# A nanobody against a bacterial SpoU-type methyltransferase

The target, from a bacterial tRNA/rRNA methyltransferase SpoU type domain-containing protein: MKKLSHSQIVTRQKANMKEPRLSFCVVLNNIRSLFNVGSIFRTADGAGIEKIWLCGITGYPPAADIAKTALGAQERVPWEYTASALDVIRKLKKKGYQIVALEQTTKSIPHHEFRPRNKVCLVIGHEITGVHDDVVDLCDAAIEIEMMGVKNSLNVAVAFGIAAYHIRHCLLKI

The starting nanobody: QVQLVESGGGLVQAGGSLRLSCAASGSISSAETMGWYRQAPGKQRELVAAINIFGIIYYADSVKGRFTLSRDNAKNTVYLQMNSLKPEDTAVYYCNVFYGVDYWGQGTQVTVSS

Computed backbone of the complex, before any changes:
Amino acid sequence: MKKLSHSQIVTRQKANMKEPRLSFCVVLNNIRSLFNVGSIFRTADGAGIEKIWLCGITGYPPAADIAKTALGAQERVPWEYTASALDVIRKLKKKGYQIVALEQTTKSIPHHEFRPRNKVCLVIGHEITGVHDDVVDLCDAAIEIEMMGVKNSLNVAVAFGIAAYHIRHCLLKI
Amino acid sequence: QVQLVESGGGLVQAGGSLRLSCAASGSISSAETMGWYRQAPGKQRELVAAINIFGIIYYADSVKGRFTLSRDNAKNTVYLQMNSLKPEDTAVYYCNVFYGVDYWGQGTQVTVSS
């Protein structure tokens, strides 16, 4: 097997960009790290996320530390800041979005067992304290990344990438 | 490297007030967030209040309207004014400054008697 050149990769990506965007958005509520926000922008671009909602104390473009990890994705992925994640989630529910928390709860399931409906909003919370209870109470489901080692959680941007690409894969089959 | 020194905890009757202070050994002006967490016995550490680099302040619902977060950048100090204290506010309160990594204070005990 042989590595693709940069030009070969770009040519493949131009073909992929003609696909319709999925009805798949993400809420970032109280993410502290601007580096994590930028990483999530880059991952969201790759996964074809239609919109990022930046809520609470989550930082937003322009910011140097976001740009360092987003590498221009912050200019391509639609986003909006709002103080209230609850207001965004209520609006999305009225539009028919299934609201899914990325969180360990008494009812959470492994991410790979989750089967989304046709419109999905993935909710990501604070790096230490997770998705706040009042947000979880509005969610239709909760999914978790199974932890097989000594650590009980992943970096929020990494966990987002795992969950987002699974959801993307499922939505492409609909 | 940032060192954090907390003060202002103690014993207070319900309805009373306390002011927590957190003095940083270095500049806090570039911190991504700063604020206060608390941990009661047998419970997980929870975010109480935080301010981000844009000046946006978060308060946990349990403390909204009773607690006020502020900072003095000239003194590299962050404050938590706690009014109308309840027994449920009893916890160890930790100052946190986040700048790519977490810096924690040693914790200060707040005890609210009924």

The site is mostly loops. Target R32 lies between the binder's CDR1 and CDR3, target I57 and Y60 face CDR2, and target H126, I128 and T129 meet the framework. Numbering is sequential along each chain, with no antibody scheme applied.

All structures and binding effects here are predicted; nothing has been measured. Each round modifies the best design so far, called the reference.

## CDR2 and its neighbours

Round 1 makes E32S+T33K+I56L+Y58L. Binder E32 hydrogen-bonds to the backbone of target L34, T33 touches target R32, I56 rests on target Y60 and Y81, and Y58 on target N30 and I57. Calculations indicate that the set strongly disfavors complex formation. No reliable pose emerges. A lysine beside target R32 may be repelled, but no replacement can be singled out.

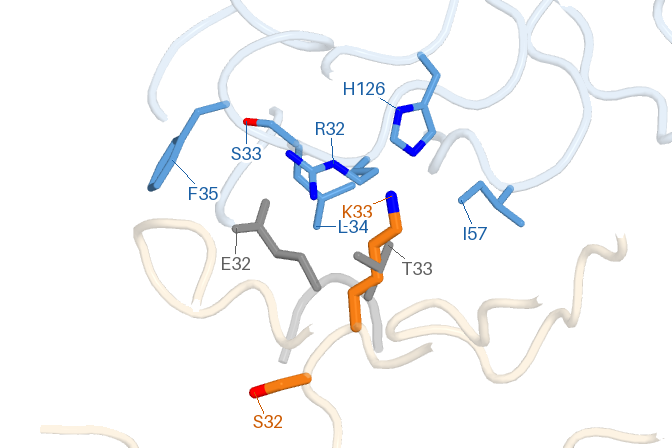
T33K and E32S laid onto the reference pose near target R32 and L34, with old side chains gray, new ones orange and target residues blue. Dashes in these pictures mark polar contacts in a single prediction; the discussion ignores those that don't recur across predictions.

Round 2 makes I56N alone, replacing the isoleucine against target Y60 and Y81. Benchmarked against the reference, the variant ranks higher for predicted binding and takes its place. N56 stays against target Y81 and hydrogen-bonds to target Y60, while binder L47 and Y58 gain contact with target H132. A compact amide probably suits these tyrosines because it offers polar bonding as well as packing.

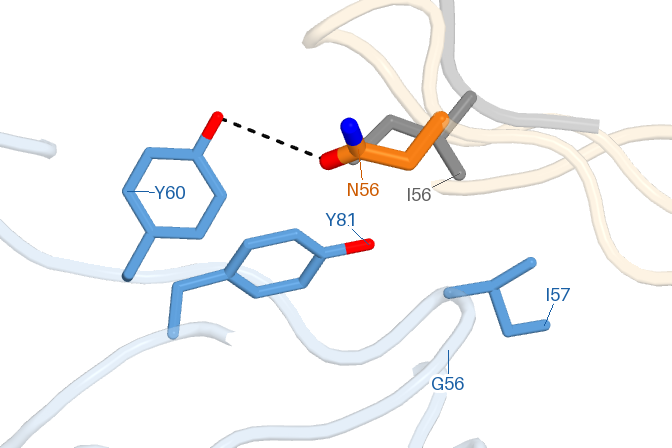
I56N beside target Y60 and Y81.

Round 3 makes I51V, at a residue that only grazes target I57. The binder with I51V is expected to roughly match the reference, which is retained. Valine grazes the same residue, so the missing methyl group seems to matter little.

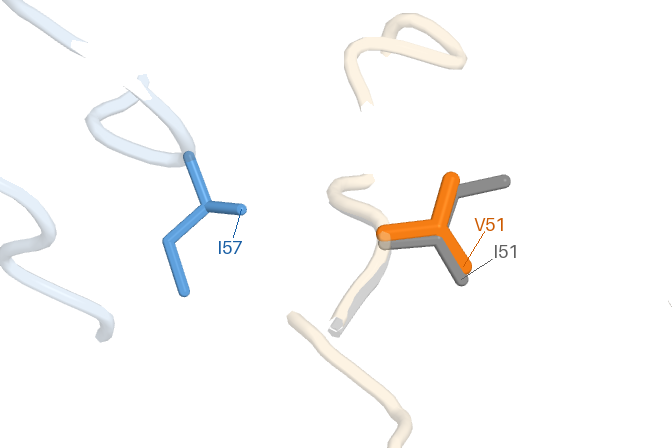
I51V near target I57.

Round 4 makes N56G+Y58H. Binder N56 bonds to target Y60, and Y58 touches target N30 and bonds to target H132. The model reports severely impaired binding. It finds no dependable pose; removing the amide and shrinking the ring may both weaken CDR2's hold.

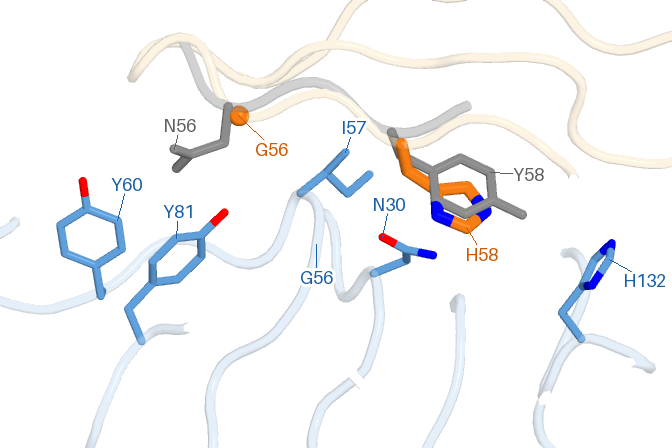
N56G and Y58H among target N30, Y60, Y81 and H132.

## Around target R32 and I57

Round 5 makes A50L+F98D. Binder A50 sits against target I57, and F98 covers target R32 and S33. Predicted affinity is greatly reduced. With no convincing pose, crowding by leucine and loss of the aromatic ring are both possible causes.

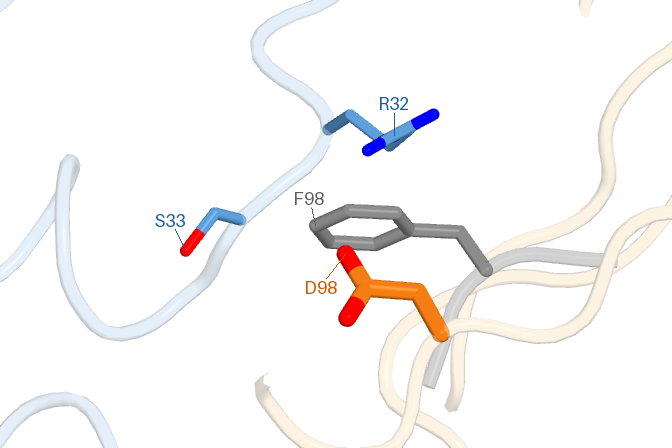
F98D beside target R32 and S33.

Round 6 makes T33S+N56I+F98D+Y99L. Binder T33 and F98 touch target R32, N56 bonds to target Y60, and Y99 has no lasting contact. After these replacements, computed affinity is much lower. D98 forms a salt bridge with target R32 but leaves target S33, and the binder loses its bond to target Y60 and its hold on target H132. The new charge pair apparently cannot offset the combined losses.

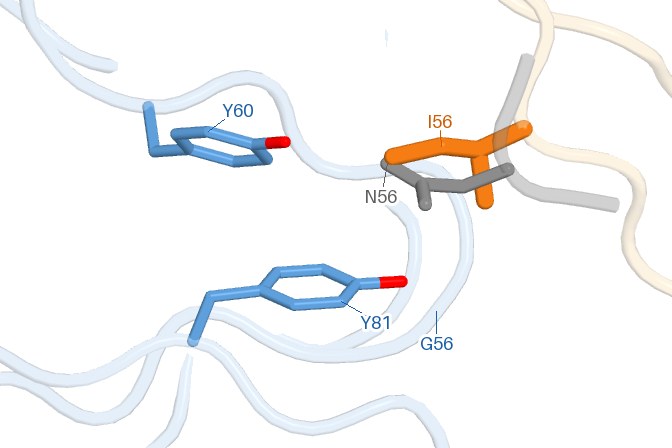
N56I beside target Y60 and Y81.

Round 7 makes T33F, replacing the small side chain against target R32. By calculation, it strongly disfavors the complex. F33 reaches both R32 and I57 of the target, but binder A50 loses target I57 and binder Y58 loses its bond to target H132. The ring probably takes up room that its neighbours need to seat properly.

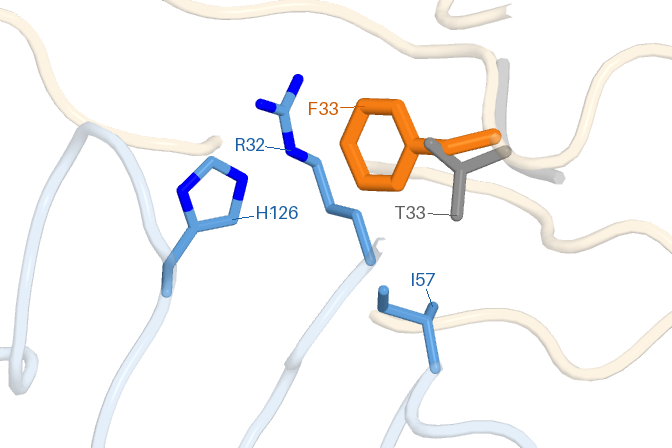
T33F near target R32, I57 and H126.

Round 8 makes Y58D, removing the ring that spans target N30 and H132. The variant ranks far below the reference for modelled binding. D58 hydrogen-bonds to target N30 but no longer reaches target H132, and binder L47 and A50 lose their contacts too. This position seems to need a broad surface more than a short, charged bonding partner.

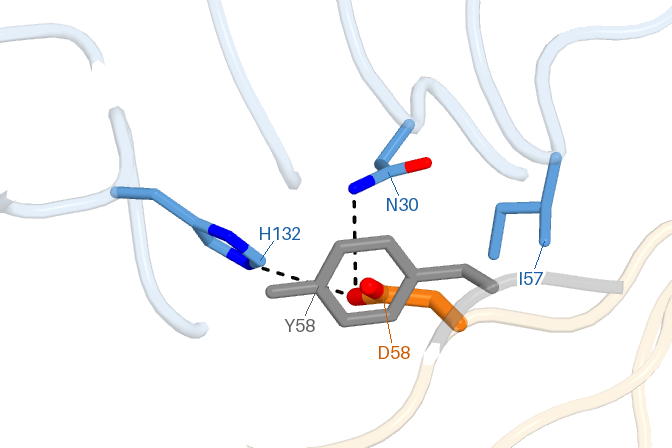
Y58D near target N30, I57 and H132.

## The target L34 and Y81 flanks

Round 9 makes E32Q+N56R. Binder E32 holds target L34 but lies near the like charge of target D65, while N56 engages target Y60 and Y81. This binder is predicted to underperform the reference. Q32 bonds to target D65 and adds contact with target F35, whereas R56 keeps target Y81 but loses the Y60 bond. That loss is the likelier cause, though the pair is not separated.

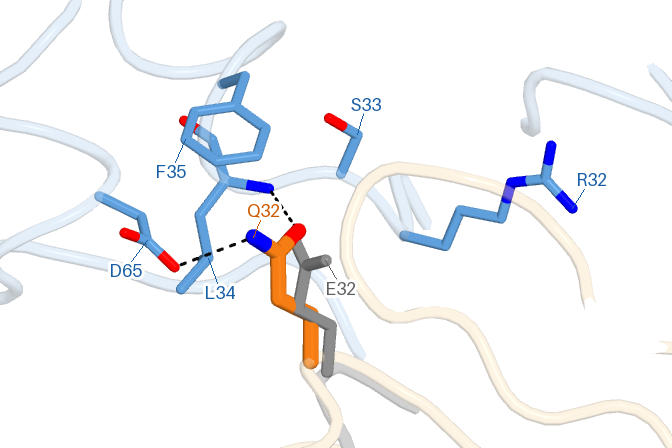
E32Q near target L34, F35 and D65.

Round 10 makes N52Y+N56W+Y58F+N96S. Binder N52 bonds to the backbone of target I57, N56 to target Y60 and Y58 to target H132; N96 just brushes target R32. The model returns heavily impaired binding. No pose is trustworthy, plausibly because bulky rings displace CDR2's amides while Y58 loses its hydroxyl.

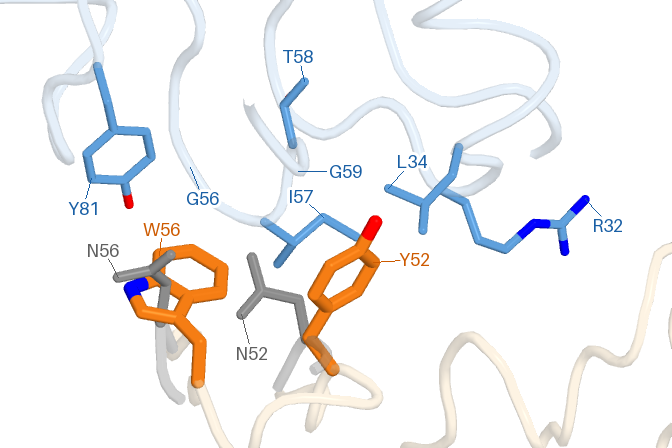
N52Y and N56W near target I57, G59 and Y81.

Round 11 makes N56Y, again replacing the amide at target Y60 and Y81. Expected affinity is reduced. Y56 leaves both tyrosines for target G56, I57 and A83, and binder L47 and Y58 no longer nestle against target H132. The ring appears too large to occupy the asparagine's place.

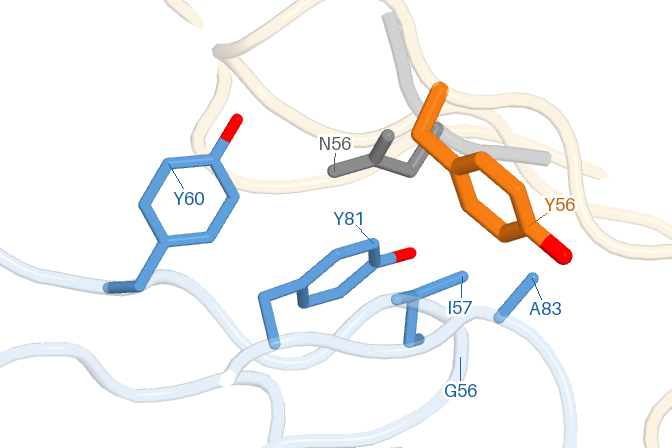
N56Y among target G56, I57, Y60, Y81 and A83.

## CDR1 and CDR3 along target R32 to F35

Round 12 makes T33N+G100Y. Binder T33 leans on target R32, and G100 has no steady partner. After the pair, predicted affinity is higher, and this variant becomes the reference. N33 bonds to the backbone of target R32 and also touches target I57, while Y100 lies against target F35. A modest amide and a new aromatic contact could each help; their shares are unknown.

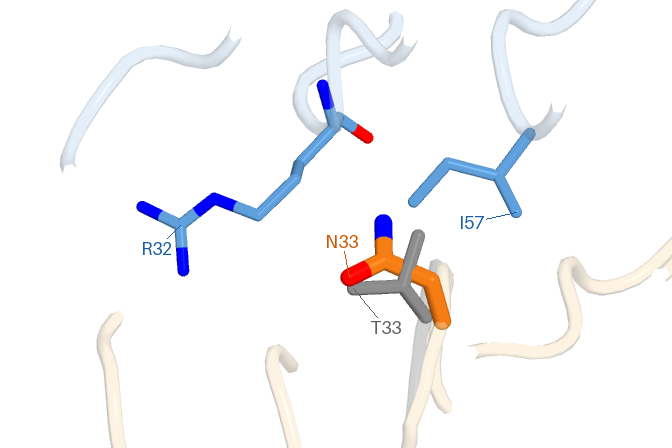
T33N beside target R32 and I57.

Round 13 makes E32Q+I53S. Binder E32 still holds target L34 near target D65, and I53 has no regular contact. Calculations find the pair about neutral for complex formation, so it is not kept. Q32 turns a likely repulsion into a hydrogen bond with target D65, but binder N33 loses target I57 and binder N56 switches its bond from target Y60 to Y81. Gains and losses may cancel.

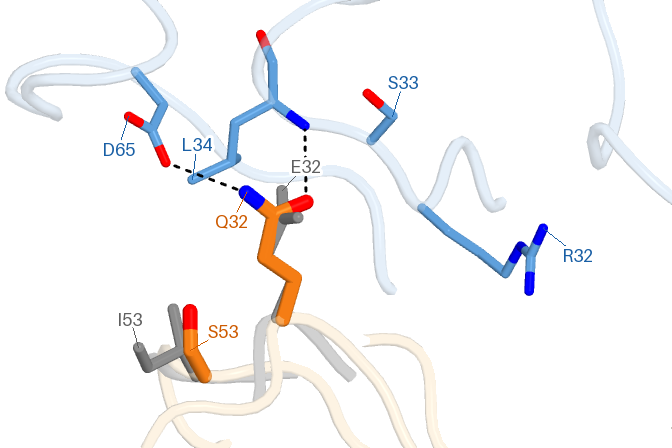
E32Q and I53S, with target R32, L34 and D65.

Round 14 makes E32D+N56R+Y100R+D102G. The outgoing residues contact target L34, Y60, F35 and R32, respectively, the last through a salt bridge. Against the reference, the variant ranks far lower for predicted binding. It has no credible pose, and too many contacts are disturbed to assign a cause.

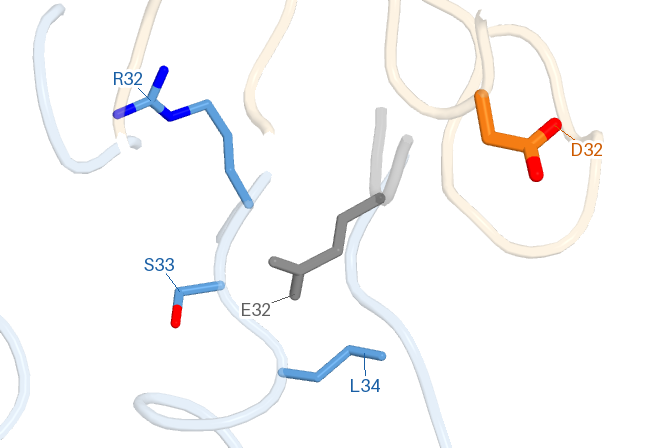
E32D laid onto the reference pose near target R32, S33 and L34.

Round 15 makes F98Q+D102E. Binder F98 covers target R32 and S33, and D102 pairs with the same arginine. This binder is expected to fall far short of the reference. The model cannot place it with confidence. Since glutamate preserves the charge, the lost ring or the acid's extra length may be responsible.

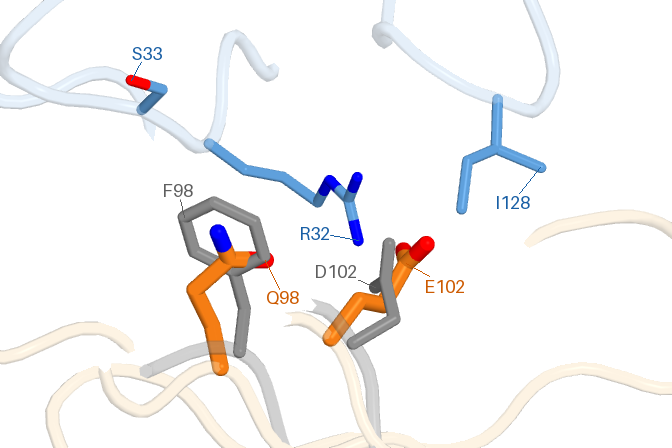
F98Q and D102E laid onto the reference pose near target R32, S33 and I128.

## Across the CDR1 and CDR2 face

Round 16 makes E32Q+M34A+I53S+Y58W. Binder E32 holds target L34, M34 and I53 have no persistent contacts, and Y58 now touches only target N30. The model reports improved binding, and the whole set enters the reference. Q32 bonds to target D65, and W58 spreads across target N30, G56 and H132. Because E32Q+I53S was about neutral, the gain probably involves the larger ring, although an indirect effect of M34A is possible.

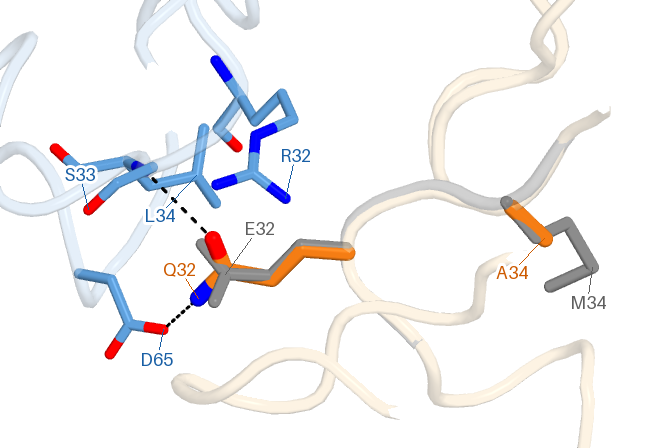
E32Q and M34A, with target R32, L34 and D65.

Round 17 makes S29A+N33F+N56R+W58Y. Binder S29 has no stable partner, N33 and N56 bond to target R32 and Y60, and W58 covers target N30, G56 and H132. Computed affinity is sharply reduced. No reliable pose remains, consistent with the earlier setbacks involving binder F33 and R56.

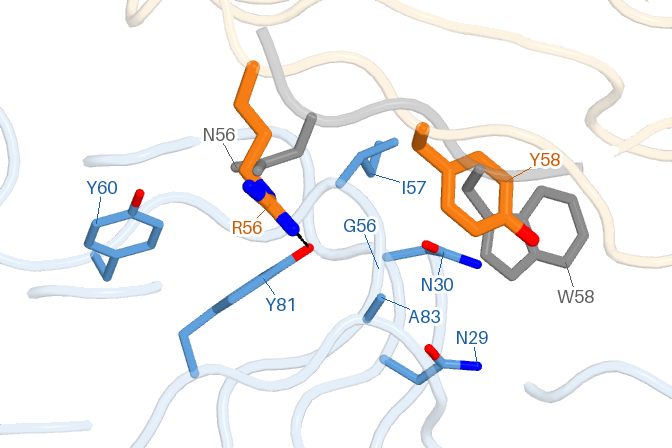
N56R and W58Y among target N30, G56, Y60 and Y81.

Round 18 makes N33S+I51V+N52F+Y100H. Binder N33 and N52 bond to the backbone at target R32 and I57, I51 skims target I57, and Y100 now touches target F35 and bonds to target D65. After these replacements, predicted affinity is much lower. The pose is uncertain. I51V was tolerated alone, so suspicion falls on the lost amides and tyrosine.

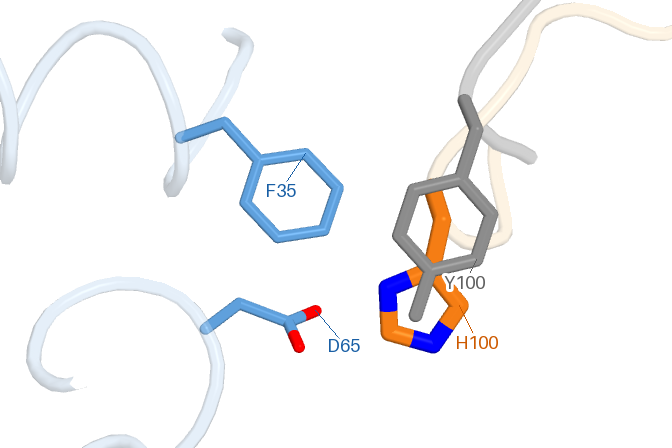
Y100H beside target F35 and D65.

## What the site asks of a binder

The best design overall comes from round 16: QVQLVESGGGLVQAGGSLRLSCAASGSISSAQNAGWYRQAPGKQRELVAAINSFGNIWYADSVKGRFTLSRDNAKNTVYLQMNSLKPEDTAVYYCNVFYYVDYWGQGTQVTVSS

It carries E32Q+T33N+M34A+I53S+I56N+Y58W+G100Y, has a confidently modelled interface, and ranks far above the start for predicted binding.

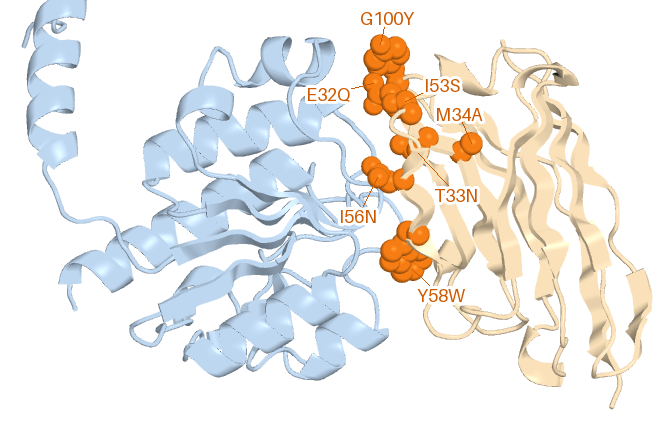
The final complex, with the target pale blue, the binder pale orange and side chains that differ from the start as orange spheres.

The predictions favor compact amides at binder positions 33, 52 and 56, bonding to the target backbone at R32 and I57 and to target Y60. They favor aromatic surfaces alongside: binder W58 across target N30 and H132, F98 over target R32 and S33, and Y100 against target F35. Binder D102 supplies the salt bridge to target R32, and Q32 suits target D65, though it shows no clear gain by itself. Binder Y37, F54 and W104 provide further contacts but were never varied.

The clearest things to avoid, each predicted to weaken binding as a lone replacement, are phenylalanine at binder position 33, tyrosine at 56 and aspartate at 58. Replacing binder A50, N52, F98 or D102 also fares poorly, but only combinations were tried. Throughout, a new contact seems to help only when the surrounding residues stay well seated.